# Fitting a minibinder to the loops of a DUF5615 protein

The surface that this binder covers is made mostly of loops, with short stretches of helix around them. It belongs to a DUF5615 domain-containing protein from the PVC group, and it presents an acidic patch, some exposed arginines and a largely uncharged stretch between them. All structures and binding effects described here are model predictions, not experimental results.

Target sequence: MKKVLIDECLPRRLIRDLHHYHVSTVPQRGWAGKKDSELLELASAEFDVFVTLDSNLAFQQNVSLLSLGIVVMHVKSSRYESLQPLIPSLVSTIENSVPGTVSDIG

Starting binder, a helical design of 71 residues: QSPIEKAEAFVDKLYDLAWKLIKESDSEEDLEEFLKIYKEASEYGEFFYELTEEYEQLMRMLRRVKRRRQQ

The binder's helix 3 runs from the target's R13 and R79, past C9 and S78, to the acidic D7, E8, D36 and D54. Helix 1 lies alongside, against target L53, D54 and the loop from V75 to R79. Each candidate is compared with the baseline, the best design up to that point. Mutations always refer to the binder.

## E54R

The binder's E54, on helix 3, forms salt bridges with target R13 and R79. Swapping it for arginine is predicted to diminish binding sharply. The model cannot place this candidate with confidence, and repulsion from those target arginines is a likely cause. The baseline stays.

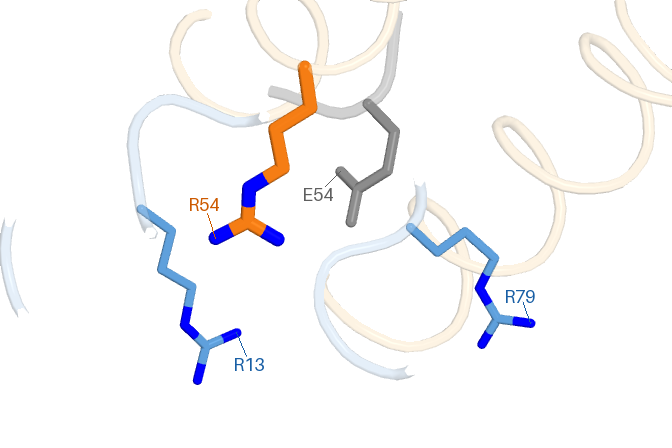
E54R beside target R13 and R79, with the old side chain in gray, the new one in orange and target residues in blue. These views use one predicted model apiece and draw its polar contacts as dashes; only those that persist from model to model count as bonds in the text.

## R64Q

Further along helix 3, R64 pairs with the target's D7, E8 and D54 and packs against C9. With glutamine here, computed binding goes down steeply, and the mutation is dropped. No reliable pose emerges. Glutamine can donate hydrogen bonds, but it is shorter and neutral, so it probably cannot satisfy the clustered carboxylates.

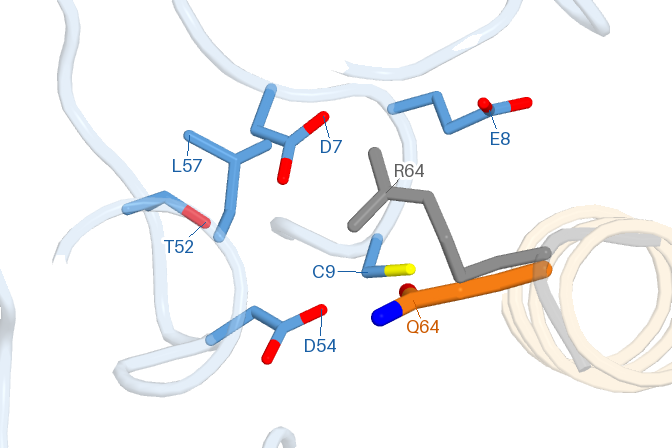
R64Q laid onto the earlier design's pose, near target D7, E8, C9 and D54.

## M61N

M61 sits in the middle of the helix 3 contact face, against target C9 and S78. The asparagine candidate is much less likely to bind, by the model, and is set aside. Its position on the target is uncertain. A short polar amide presumably cannot replace the packing of methionine's long, nonpolar side chain.

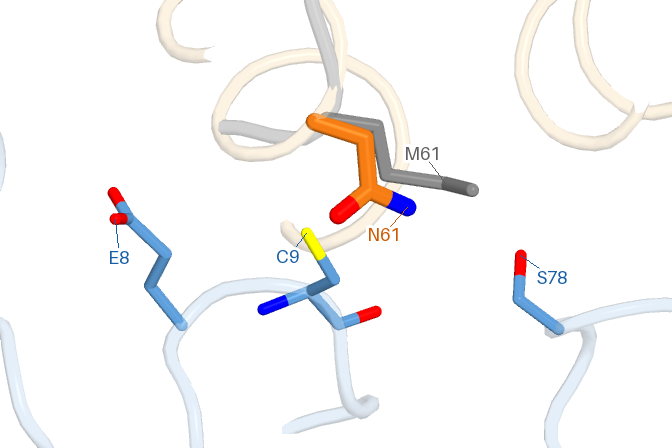
M61N laid onto the earlier design's pose, with target E8, C9 and S78.

## E46K

This mutation reverses the charge of E46, a helix 3 residue with no lasting contact to the target. Computed binding is essentially unchanged. Lysine also stays clear of the target, which suggests that charge matters little at this spot. The baseline keeps E46.

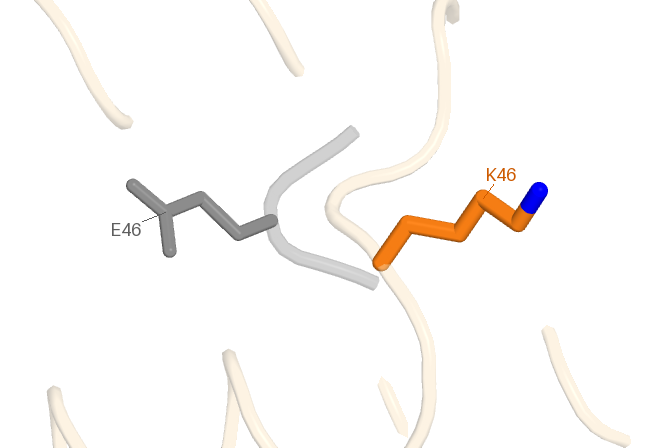
E46K, with the old binder laid onto the new pose and no target residue close enough to draw.

## R68K

R68, near the end of helix 3, forms salt bridges with target D36 and D54. Lysine in its place is predicted to weaken binding, so the baseline keeps arginine. The charge is preserved, yet the model finds no dependable pose, leaving no contacts from which to explain the loss.

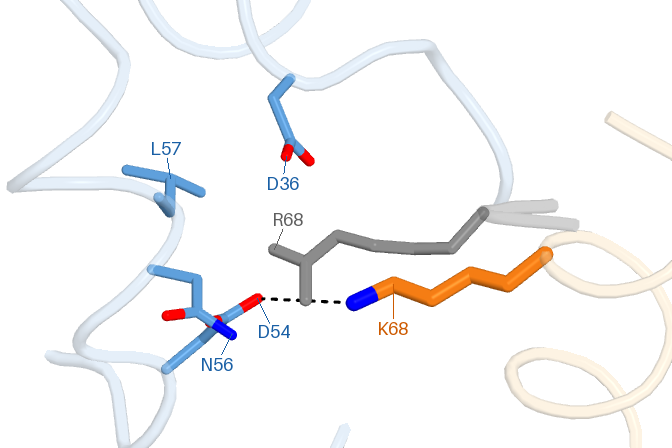
R68K near target D36, D54, N56 and L57.

## M61Y

Here tyrosine replaces the methionine that rests on target C9 and S78. The modelled interaction gets far weaker, and M61 stays. The pose is again unresolved. Taken with the asparagine result, this suggests a snug site that suits a slim, flexible, nonpolar chain better than a small amide or a broad, rigid ring.

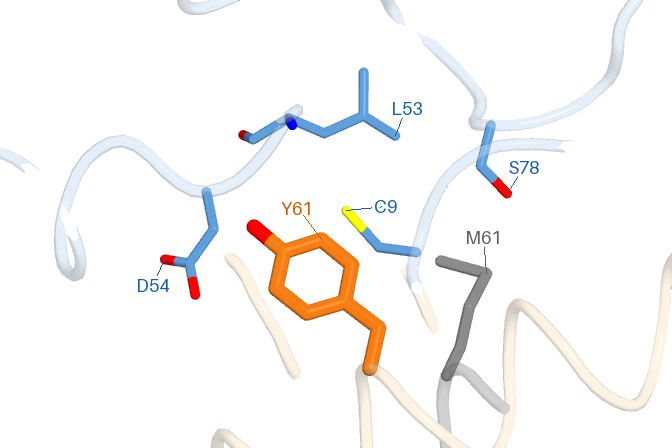
M61Y among target C9, L53, D54 and S78.

## E54A

Alanine removes the carboxylate through which the binder's E54 pairs with target R13 and R79. Computed binding drops a long way, and the candidate is discarded. No convincing complex is predicted. Since alanine adds neither bulk nor positive charge, the starting design seems to depend on the glutamate itself, and repulsion may be only part of the trouble with arginine.

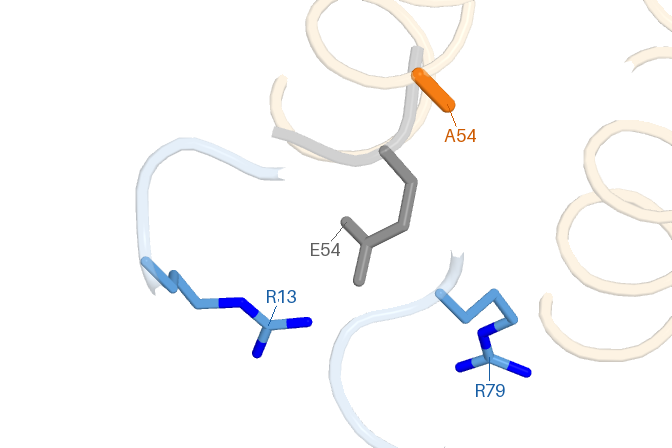
E54A facing target R13 and R79.

## R67S

The binder's R67 forms a salt bridge with target E8, packs on G33 and hydrogen-bonds to the backbone of K34. With serine, the candidate is about as likely to bind, by the model. S67 rests against target G33 and hydrogen-bonds to its backbone, while the binder's Q71 gains contact with target K35. These may offset the lost salt bridge. The baseline retains R67.

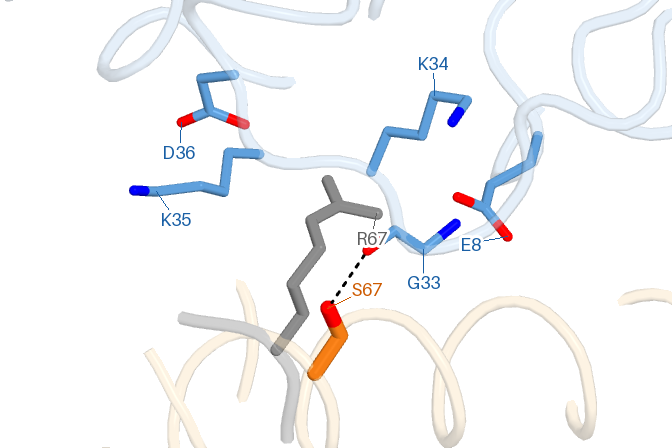
R67S with target E8, G33, K34, K35 and D36.

## R68W

Tryptophan takes the place of the arginine that pairs with target D36 and D54. This is predicted to diminish binding severely, and it is not kept. The model gives no trustworthy placement, but a large, uncharged indole is plausibly a poor fit beside these aspartates.

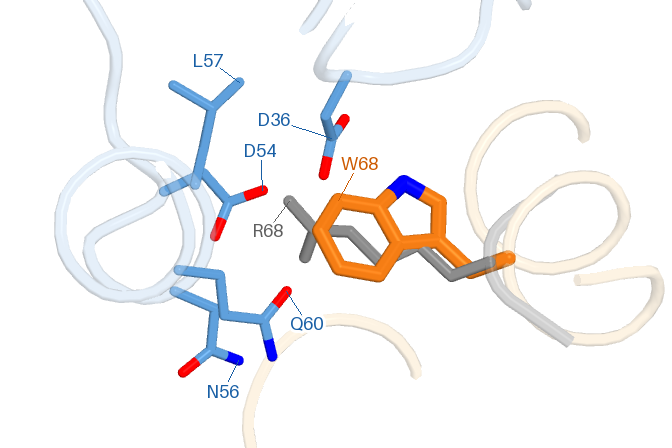
R68W near target D36, D54, N56, L57 and Q60.

## I22L

On helix 1, I22 packs against target D54. Changing it to leucine is predicted to boost binding, and this candidate becomes the baseline. L22 only grazes target C9 and D54, and the binder's E54 loses its salt bridge to target R79, so the contacts do not explain the gain. Leucine branches farther from the backbone and generally suits helices better than isoleucine, which may help.

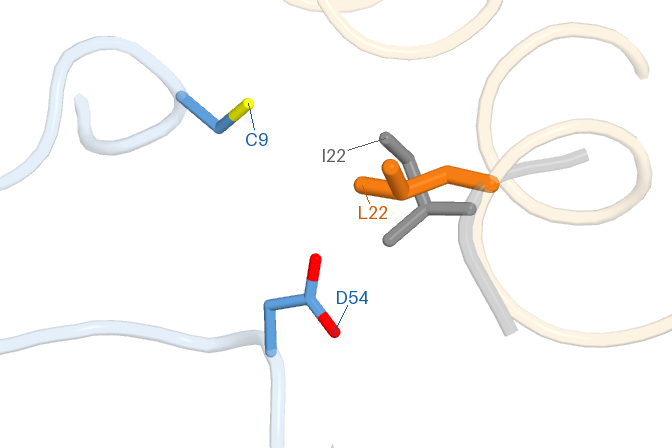
I22L next to target C9 and D54.

## L22V

The new leucine, lightly touching target C9 and D54, is now shortened to valine. The modelled interaction gets weaker, so L22 stays. V22 makes no persistent contact, and helix 3 loosens too: the binder's R63, R67 and R68 lose contacts with target E8, K34 and D36, respectively. Valine branches close to the backbone like isoleucine and is smaller still, so it probably lacks the reach.

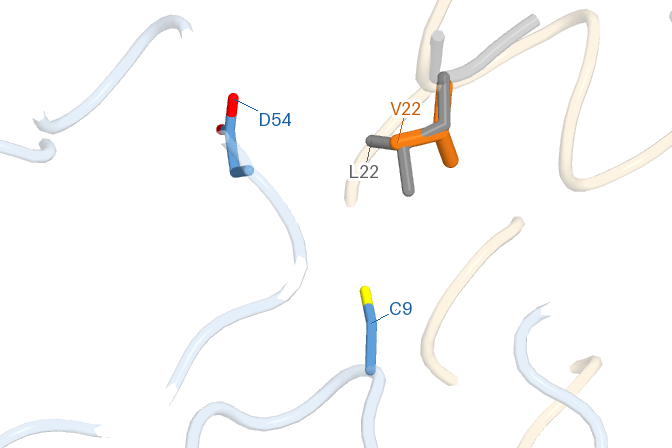
L22V next to target C9 and D54.

## D16E

D16, on helix 1, has no regular partner on the target. Lengthening it to glutamate leaves computed binding about where it was. E16 finds no partner either, the likely reason for the small effect. Elsewhere, the binder's R64 gains packing on target E8 while R63 loses its salt bridge to that residue. The mutation is not carried forward.

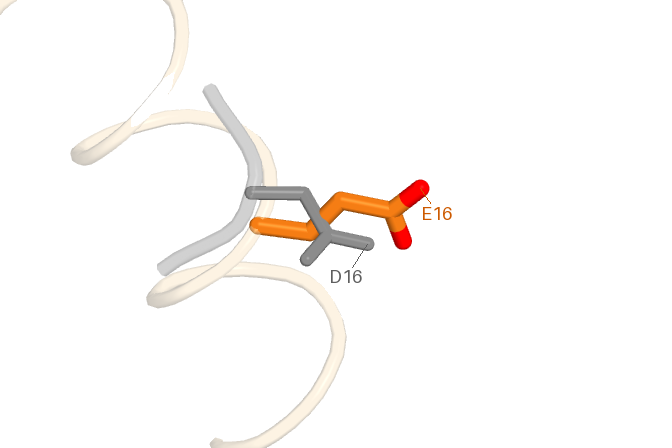
D16E, with no target residue near enough to be drawn.

## R64E

This candidate puts glutamate where R64 meets target D7, E8, D54 and C9. It is far less likely to bind, by the model, and the baseline holds. No settled pose is found. As with glutamine, the salt bridges cannot form, and the added negative charge probably repels the acidic patch as well.

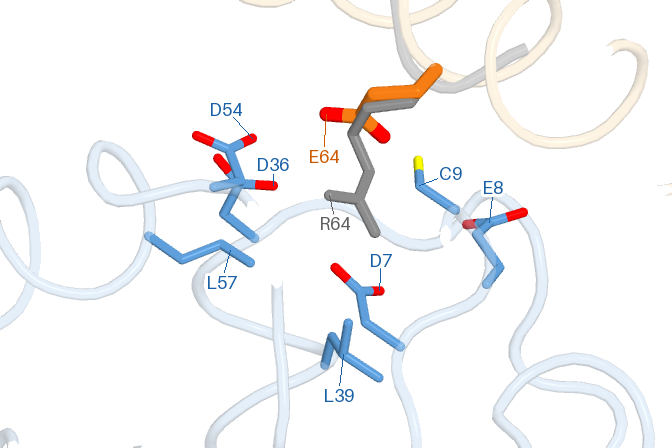
R64E laid onto the earlier design's pose, near target D7, E8, C9, D36 and D54.

## R68H

Histidine replaces R68, the partner of target D36 and D54. The modelled interaction is about as strong as before, and arginine stays. H68 merely brushes target D54. The binder's E53 gains a hydrogen bond to the target's R13 backbone and R64 packs on target E8, while R63 and R67 lose contacts with target E8 and K34. The salt bridges at position 68 therefore seem dispensable on this baseline.

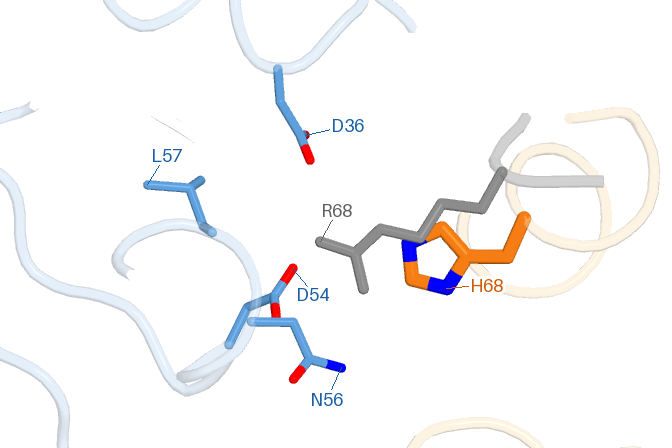
R68H near target D36, D54, N56 and L57.

## W19V

In the current baseline, W19 on helix 1 lies across target V75, K76, S77 and S78 and hydrogen-bonds to the K76 backbone. Valine here is predicted to strengthen binding, and it joins L22 in the baseline.

V19 touches only target K76 and S77. The binder's Y15 gains packing on target S78, and the backbones of L22 and K23 hydrogen-bond to target N56. In exchange, K23 and R60 lose hydrogen bonds to the target backbone at L53 and L10, and R63 loses its salt bridge to target E8. Removing the bulky ring may let helix 1 settle more comfortably against the loops.

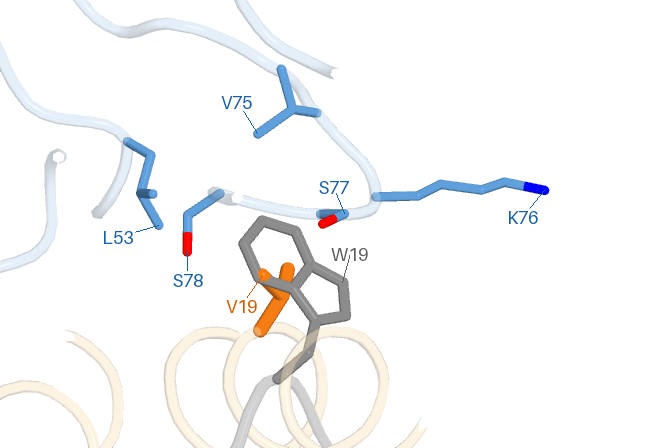
W19V against target L53, V75, K76, S77 and S78.

## R68K with V19 and L22

R68 still pairs with target D36 and D54, and lysine is now tried on the baseline carrying V19 and L22. Computed binding goes up, and the mutation is kept.

K68 preserves both salt bridges. The binder's L22 gains packing on target L53, and its E54 regains the salt bridge to target R79, though it also comes close to the like-charged target E81. R60 loses contact with target P27. The same mutation lowered computed binding in the starting design, so the changes on helix 1 probably seat the binder in a way that accommodates lysine.

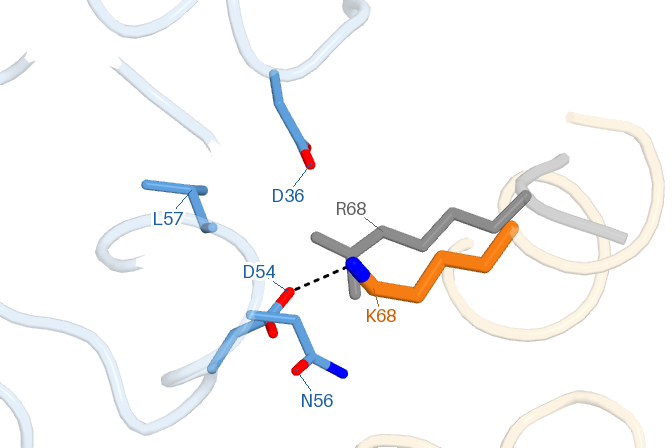
R68K on the baseline with V19 and L22, near target D36, D54, N56 and L57.

## R64Y

Tyrosine replaces R64, which still forms salt bridges with target D7, E8 and D54 and packs on C9. The mutation is predicted to weaken binding and is not adopted.

Y64 hydrogen-bonds to target D7 and T52 and packs against D7, E8 and C9. The binder's V11, Q57 and K68 gain contacts with target R79, E8 and D54, respectively. Meanwhile, the binder's own E8 loses its salt bridge to target R79, and L22 loses its contacts with target C9 and N56. The ring fits, but like glutamine and glutamate it supplies no positive charge, the likely shortfall.

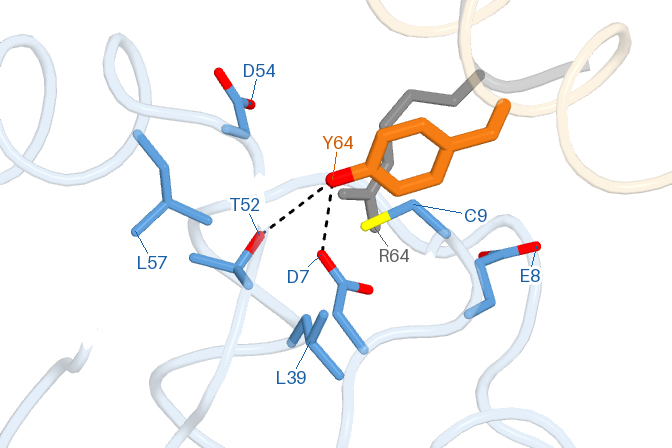
R64Y among target D7, E8, C9, T52 and D54.

## The design with I22L, W19V and R68K

The best design overall carries these three mutations. It is predicted to bind much more strongly than the starting design, and its interface is modelled with confidence.

Final sequence: QSPIEKAEAFVDKLYDLAVKLLKESDSEEDLEEFLKIYKEASEYGEFFYELTEEYEQLMRMLRRVKRKRQQ

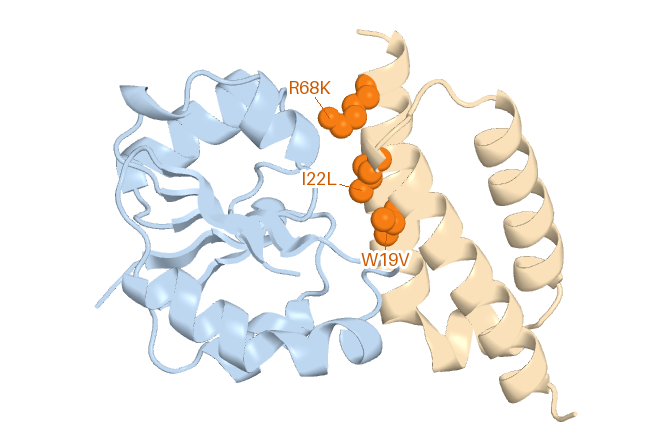
The whole final complex, with the target in pale blue, the binder in pale orange and the side chains that differ from the start as orange spheres.

## What this target wants from a binder

On helix 3, the predictions favor arginine at binder position 64 for the target's D7, E8 and D54, methionine at 61 against C9 and S78, and glutamate at 54 near R79. Every replacement tried at these positions lowers computed binding. The binder's Q57 and R60 also hydrogen-bond to the target backbone around E8 and C9, though neither is tested by mutation.

On helix 1, the model prefers moderate aliphatic side chains: valine over tryptophan at 19, against target K76 and S77, and leucine over isoleucine or valine at 22, against C9 and L53. The binder's E8, D12 and Y15, also untested, gather around target R79.

Position 68, facing target D36 and D54, depends on its context: lysine is favored with V19 and L22 present but disfavored in the starting design. Positions 16, 46 and 67 tolerate the substitutions tried. The predictions argue against giving up the charge at 54 or 64, placing a small polar or aromatic residue at 61, shortening 22 to valine, or putting tryptophan at 68.